The target was fructose-bisphosphate aldolase from Actinomycetes.

Target sequence: MTIGASTRRLHRLFDDDGRSFMLALDAHSFSPAPQNVDRALSLVPQMAPLGLDAALVPYGIASRRPELLDGVGLVLRCDASRNVLDPSVPGTRMVNDAGDAVRVGADAVVAMTFLGAADDGQDAVQVLAAQAHAQGLPVIVESLPYSFSGKGTPGLAPETVSVAARLAEELGADLVKTRLTGTDDDKAIFDAVTVPVVALGGPKTGLKEYLEYLSRCLDLGASGVAVGRNIVDDPEPLAKVAAMAGIIHDGKSVTDALAVYEAR

Starting nanobody, numbered sequentially rather than by an antibody scheme: EVQLVESGGGLVQPGRSLTLSCAASGFLLSLFASGWYRQAPGKQRELVAAITGRKTYYADSVKGRFTISRDNAKNSIYLQMNSLRPEDTALYYCARMSGLGSEGGLVWGQGTQVTVSS

Folding the sequences together gives this model.
């Protein structure tokens, strides 16, 4: 899209190895009582030298605590759940625009679509993308099938996710954030788009299981991850970030990354 | 459409040099890891060199003789091969990669043949 200025800003979300390690600190935009977000936010300055590249934050965090984000790329979460008190109500609404992103010094904006919902956010995301690109800001689209909450349904199958990813690119995404399985079936998702794909972290799982998933997603073609709960709710967030960065940026095996976690 | 097109292969004498080129279309190389693999007849494909933002990797067998580079303006990578040896004979593939040493790239070209022979 806007190759010159947009490329420089997009690179702030990546390490020089072409991979992006992002922390999602935007749970309050989508959930009534997320835990540990403030703890994880306070640790971002220590996570940056361990290999964290970017943080996804709502406007209030970006505007009030910019000092905590100096060491990472800043991705402004521009939408929020239509009903934060009832996460089963699908869809989002745009609550910030590209001007807000410029005001807080964001390197990119992010918003969701829920493909197949009655109000799936496509129009609002297209408007955000046009506005962001006019300001030289890259756009991340978090695109998921409407049945996102229906775990194990066809809506989360890689074939269905691939349609959502392709739609995100067609709406103007410079980077797609979506759900991966960590299996060879994810090839359909990578084949559907030409921009980088970063994996959602998904539900919190055990340490080894999560690191295996991470390693597999990268091997299959993910350009990185954007993770909330698996870091934010870990008993040792700094150790988790160090272990994950070992896999993402340093080519460590799961075994070596587990040792990194345990040594901290 | 995501494509990688290799060029620059050929027949060369031992000790000579050759430059391979790989032009990417449909995506920006600067946003991905990319590199060169080679496959000799009857052998498995092996990673030869890779480049990301500012980092490079070389297989031990080619260190000091081969140099990978990237030109973002042309959306291309190159492999400069110096002091060529008969064991460098292979079909050379350009690849878009997600990391070093894994199952290789997500996108492959058709390959360009390099033959090192007297």
């Amino acid at each position: 899209m806007t190759i010159g200025a947009s490329t420089r800003r997009l690179h702030r979300l990546f390490d020089d190895d072409g991979r992006s390690f992002m922390l999602a600190l935007d749970a309050h935009s989508f959930s009534p009582a997320p835990q540990n977000v403030d703890r994880a936010l306070s640790l971002v300055p220590q996570m940056a030298p361990l290999g964290l590249d970017a943080a996804l934050v709502p406007y209030g965090i970006a505007s009030r605590r910019p000092e905590l984000l100096d060491g990472v790329g800043l991705v402004l979460r521009c939408d929020a759940s239509r009903n934060v008190l009832d996460p089963s109500v699908p869809g989002t609404r745009m609550v910030n625009d590209a001007g807000d992103a410029v005001r807080v010094g964001a390197d990119a904006v992010v918003a969701m679509t829920f493909l197949g919902a009655a109000d799936d956010g496509q129009d609002a995301v297209q408007v955000l993308a046009a506005q962001a690109h006019a300001q030289g800001l890259p756009v991340i689209v978090e695109s998921l099938p409407y049945s996102f909450s229906g775990k194990g349904t066809p809506g989360l199958a890689p074939e269905t996710v691939s349609v959502a990813a392709r739609l995100a690119e067609e709406l103007g995404a410079d980077l797609v954030k979506t759900r991966l399985t960590g299996t060879d079936d994810d090839k359909a998702i990578f084949d559907a788009v030409t921009v980088p794909v970063v994996a959602l972290g998904g539900p919190k799982t055990g340490l080894k299981e999560y690191l295996e998933y991470l390693s597999r997603c990268l091997d299959l073609g993910a350009s990185g991850v954007a993770v909330g709960r698996n870091i934010v709710d870990d008993p040792e967030p700094l150790a988790k970030v160090a272990a994950m960065a070992g896999i993402i940026h340093d080519g460590k095996s799961v075994t070596d990354a587990l040792a990194v976690y345990e040594a901290r | 459409e995501v494509q990688l097109v290799e060029s620059g292969g050929g027949l060369v004498q031992p000790g000579r040099s050759l430059t391979l080129s790989c032009a990417a279309s449909g995506f920006l190389l600067s946003l991905f890891a990319s590199g060169w693999y080679r496959q000799a007849p009857g052998k498995q494909r092996e990673l030869v060199a890779a480049i990301t933002g500012r980092k490079t990797y070389y297989a031990d067998s080619v260190k000091g003789r081969f140099t990978i580079s990237r030109d973002n303006a042309k959306n291309s990578i190159y492999l400069q091969m110096n002091s060529l040896r008969p064991e460098d004979t292979a079909l050379y593939y350009c690849a878009r990669m997600s990391g070093l040493g894994s199952e290789g790239g997500l996108v492959w070209g058709q390959g360009t043949q390099v033959t090192v022979s007297s």

All structures and binding changes described here were predicted by a model, not measured.

The first variant had leucine in place of Arg96 and threonine in place of Leu106, both in CDR3, and its predicted interaction with the target suffered. Arg96 had only grazed target Thr194 and Leu106 had no consistent partner, yet the variant could not be docked reliably. One or both may have helped shape the loop. The starting design remained the template, the basis for further edits.

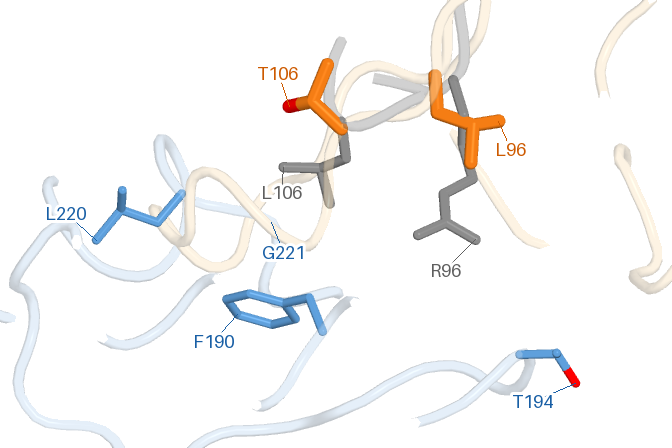
Leu96 and Thr106 overlaid on the template's pose near target Thr194 and Leu220, with old side chains gray, new ones orange and target residues blue. In every panel, a dashed line is a polar contact in that particular model; the text follows the consensus of the predictions, so the two can differ.

For tyrosine in place of Gly99 in CDR3, the computed binding call was a loss. The glycine had lightly touched target Arg19, whereas the variant found no convincing placement. Perhaps the loop, as it sat in this template, could not accommodate a ring. The edit was dropped.

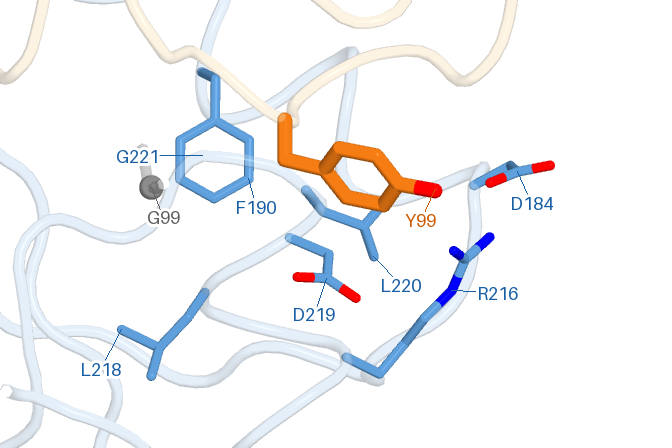
Tyrosine in place of Gly99, overlaid on the template's pose near target Leu218, Asp219 and Leu220.

In the model, alanine in place of Gly53 in CDR2 left the nanobody far better at binding. The glycine had made a backbone hydrogen bond with target Asp16; the alanine instead rested against His11 on a target helix. Binder Arg54 gained hydrogen bonds to the backbone of target His11 and Phe14, and binder Leu100 paired backbones with target Asp17. Meanwhile binder Leu31 left target Leu10, and binder Ser98 lost its bonds to target Arg19 and Leu218. By adding a methyl group and restricting the backbone, alanine seems to have reseated the interface. This variant became the template.

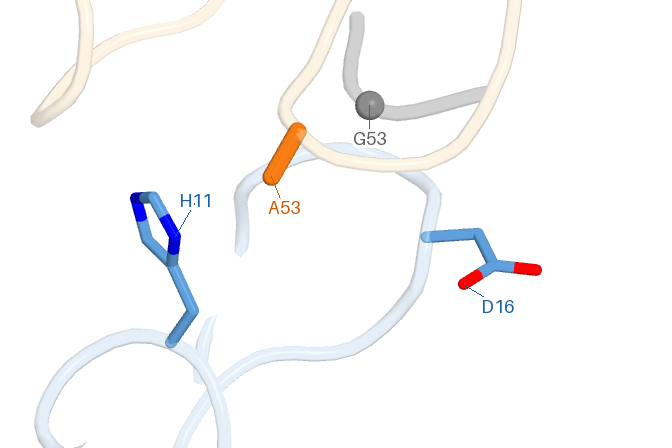
Alanine in place of Gly53, with target His11 and Asp16.

With tryptophan in place of Phe27 in CDR1 and alanine in place of Gly105 in CDR3, the modelled interaction weakened. The larger ring lay against target Thr194, which phenylalanine had only brushed, and binder Ser98 again bonded to target Arg19 and Leu218. However, Ala105 lost the glycine's backbone hydrogen bond to target Asp219, which may have outweighed those gains. Neither edit was kept.

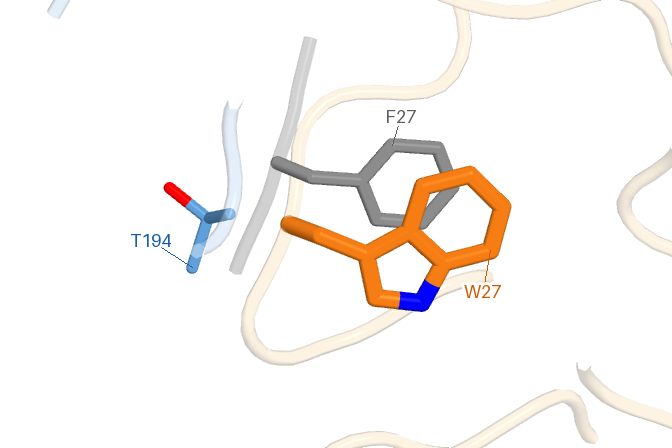
Tryptophan in place of Phe27, beside target Thr194.

The predicted call for histidine in place of Lys55 in CDR2, with phenylalanine in place of Gly105, was essentially no change. Histidine leaned on target Asp16 as lysine had. Phe105 traded the bond to target Asp219 for packing against target Asp184, Lys187, Phe190 and Leu220. Binder Thr52 also picked up target Gly18, while binder Arg54 stopped packing against target Asp16. Gains and losses plausibly cancelled, and the template stood.

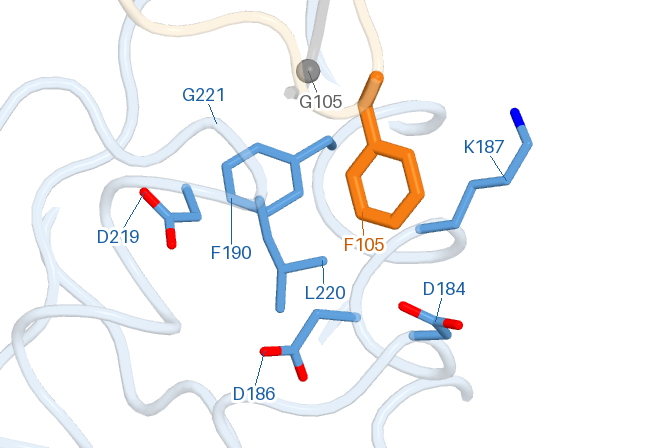
Phenylalanine in place of Gly105, with target Asp184, Lys187, Phe190, Asp219 and Leu220.

Asparagine in place of Leu100 in CDR3 appeared to leave the binder far worse at binding in the model. Both residues lay against target Asp17 and shared a backbone hydrogen bond with it, so the contacts did not explain the drop. Leucine, similar in size but nonpolar, was retained.

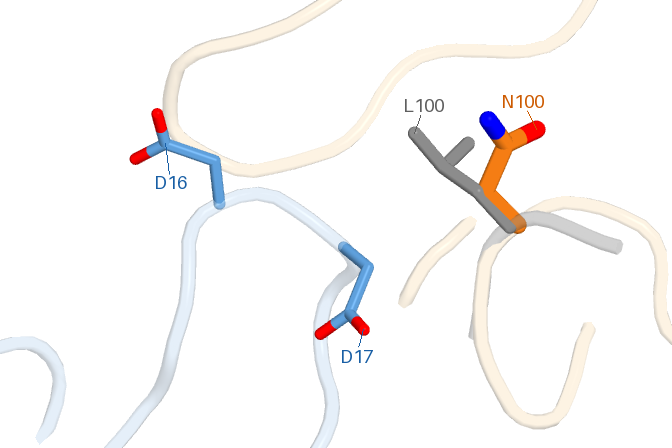
Asparagine in place of Leu100, beside target Asp16 and Asp17.

With alanine in place of Ser30 in CDR1 and tyrosine in place of Gly101 in CDR3, the predicted interaction benefited. Position 30 bonded to target His11 through its backbone, so that link survived removal of the hydroxyl. Where Gly101 had no regular partner, tyrosine skimmed target Asp17, Arg19, His249 and Gly251. That reach may have helped, although either edit could have been responsible. Both entered the template.

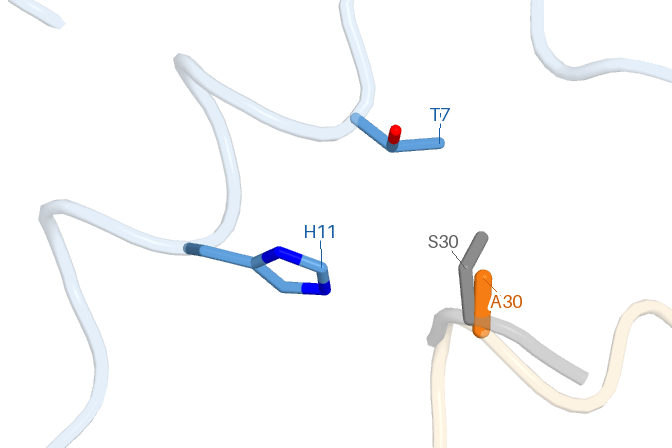
Alanine in place of Ser30, with target Thr7 and His11.

For glycine in place of Ser98 and serine in place of Gly105, the computed call was a large loss. Ser98 had sat against target Gly221 and hydrogen-bonded to the backbone of target Ala222; glycine made only glancing contacts there. Ser105 lost the bond to target Asp219. New contacts from binder Phe27 to target Thr194 and binder Ser102 to target Arg19 apparently could not replace these two CDR3 footholds, and the pair was set aside.

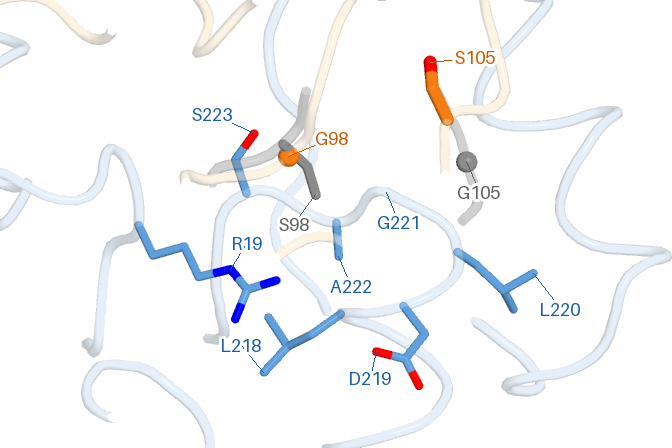
Glycine in place of Ser98 and serine in place of Gly105, with target Arg19, Asp219, Gly221 and Ala222.

Aspartate in place of Leu28 in CDR1, with lysine in place of Arg54 in CDR2, left modelled binding worse. Leucine had packed against target Met1 and Thr2, whereas aspartate hardly reached Met1. Lysine bonded to the target backbone at His11 and Phe14 but, despite its charge, lacked arginine's salt bridge to target Asp16. Either loss could have mattered, and the template was unchanged.

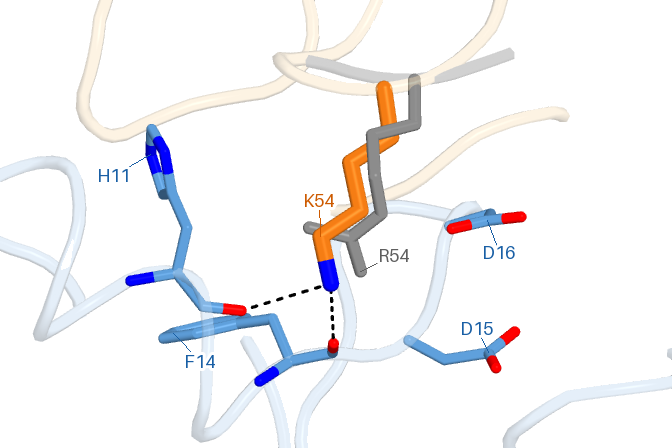
Lysine in place of Arg54, with target His11, Phe14 and Asp16.

With isoleucine in place of Thr52 in CDR2 and glycine in place of Ser102 in CDR3, the predicted interaction suffered badly. Thr52 had hydrogen-bonded to the backbone of target Asp16 and rested on target Asp17, while Ser102 had merely brushed target Arg19. The variant gave no dependable pose and was discarded. Losing threonine's hydroxyl was a plausible cause, though it was not tested alone.

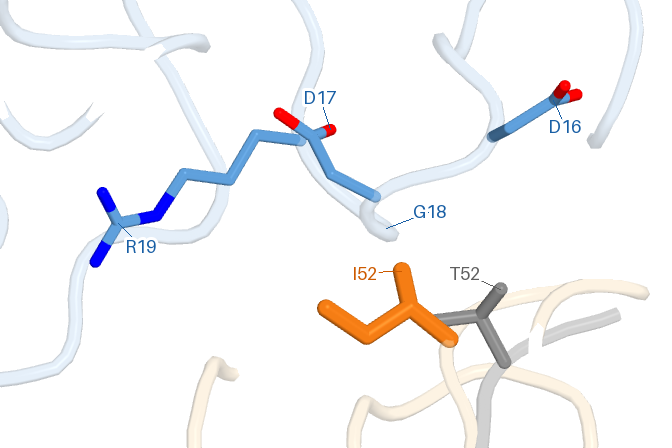
Isoleucine in place of Thr52, overlaid on the template's pose beside target Asp16 and Asp17.

The computed call for aspartates in place of Ala33 in CDR1 and Leu100 was a heavy loss. Ala33 had made no lasting contact, Leu100 had held target Asp17, and the variant could not be placed with confidence. An acid at position 100 might repel that aspartate, but neutral asparagine had also fared poorly, suggesting a need for nonpolar character. Asp33 may have contributed too, and neither edit was kept.

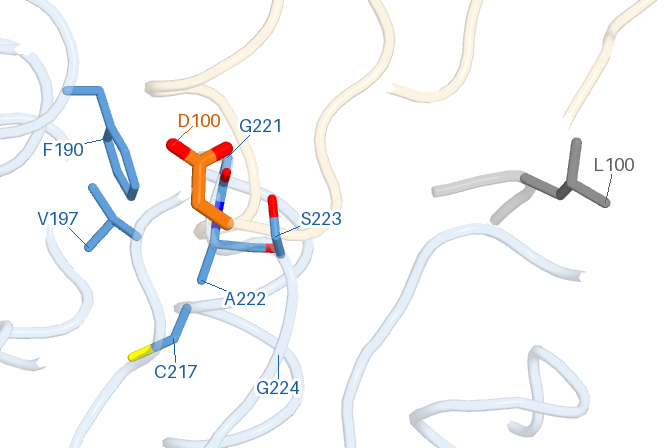
Aspartate in place of Leu100, overlaid on the template's pose, with target Phe190, Gly221 and Ala222.

Phenylalanine in place of Tyr101, with serine in place of Gly105, appeared to leave the binder worse off in the model. The ring went from light contact to packing against target His249, Asp250 and Gly251. This time Ser105 kept the bond to target Asp219 and added one to target Leu220, while binder Ser98 exchanged its bond to target Ala222 for one to target Arg19. These richer contacts did not account for the decline. The template stayed.

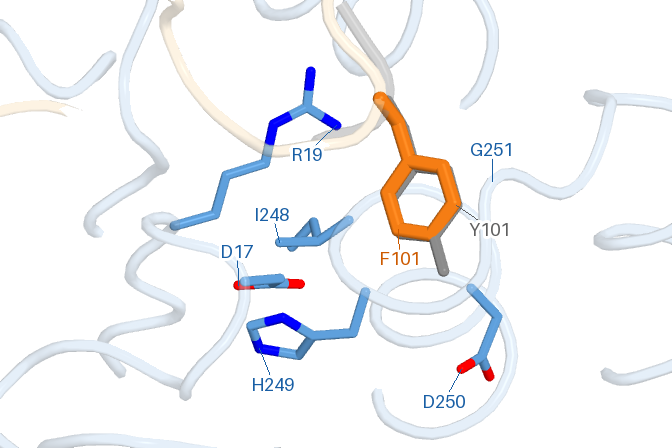
Phenylalanine in place of Tyr101, with target His249, Asp250 and Gly251.

With valine in place of Leu28 and alanine in place of Tyr101, the modelled interaction weakened sharply. Valine still lay against target Met1, now with Ile3 instead of Thr2, and alanine, like tyrosine, touched the target only lightly. Binder Ser98 switched its bonding from target Ala222 to Arg19, binder Leu106 met target Gly221, and binder Gly105 lost its bond to target Asp219. Removing the ring may have let CDR3 shift. Both edits were dropped.

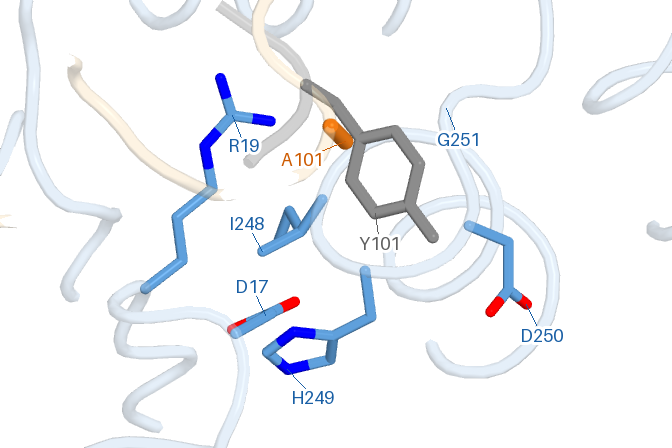
Alanine in place of Tyr101, with target Arg19, Ile248, His249 and Gly251.

For serine in place of Gly26 in CDR1 and tyrosine in place of Gly99, the predicted call was a gain. Gly26 had grazed target Met1 and Thr194, and serine grazed only the latter. Tyr99 turned glycine's faint contacts into packing against target Asp17 and Arg19, although binder Ser98 lost its bond to target Ala222. The same tyrosine had hurt the starting design, so the intervening edits may have made room for it, or Ser26 may have helped. Both edits were kept.

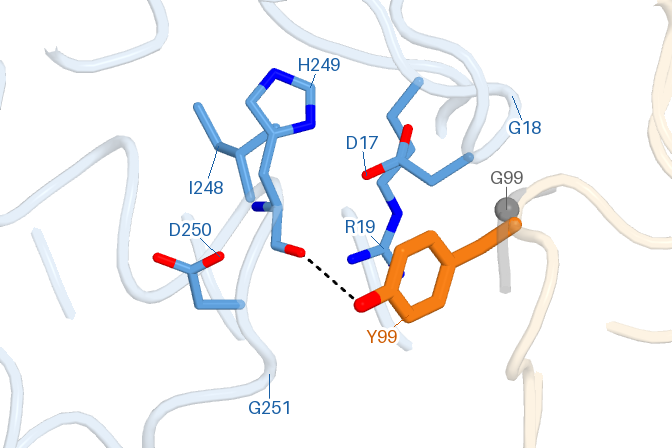
Tyrosine in place of Gly99, with target Asp17, Gly18 and Arg19.

That variant ranked best overall, with predicted binding far better than the start and a confidently modelled interface. It carried Ser26, Ala30, Ala53, Tyr99 and Tyr101.

Final sequence: EVQLVESGGGLVQPGRSLTLSCAASSFLLALFASGWYRQAPGKQRELVAAITARKTYYADSVKGRFTISRDNAKNSIYLQMNSLRPEDTALYYCARMSYLYSEGGLVWGQGTQVTVSS

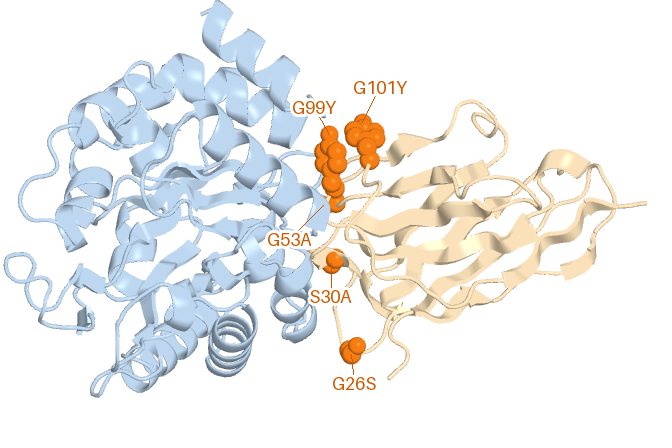
The whole final complex, with the target pale blue, the binder pale orange and side chains that differ from the start as orange spheres.

Taken together, the predictions favored a binder that gripped target His11 and the loop from Phe14 to Arg19. In CDR2, the clearest preference was alanine at 53, flanked by a hydroxyl at 52 and a salt-bridging arginine at 54. In CDR3, they favored nonpolar leucine at 100, with tyrosines at 99 and 101 in the final context. Binder Ser98 and Gly105 held the target around Asp219 to Gly221, while hydrophobic CDR1 residues covered the target's N-terminus and Thr194 to Pro196. Only the preferences at 53 and 100 were isolated by single edits; the rest were inferred from pairs and contacts. The predictions argued against asparagine or aspartate at 100 and, less certainly, against replacing Leu28, Thr52, Arg54, Ser98 or Tyr101, or disturbing Arg96 and Leu106 together. Extra contacts alone did not ensure better predicted binding.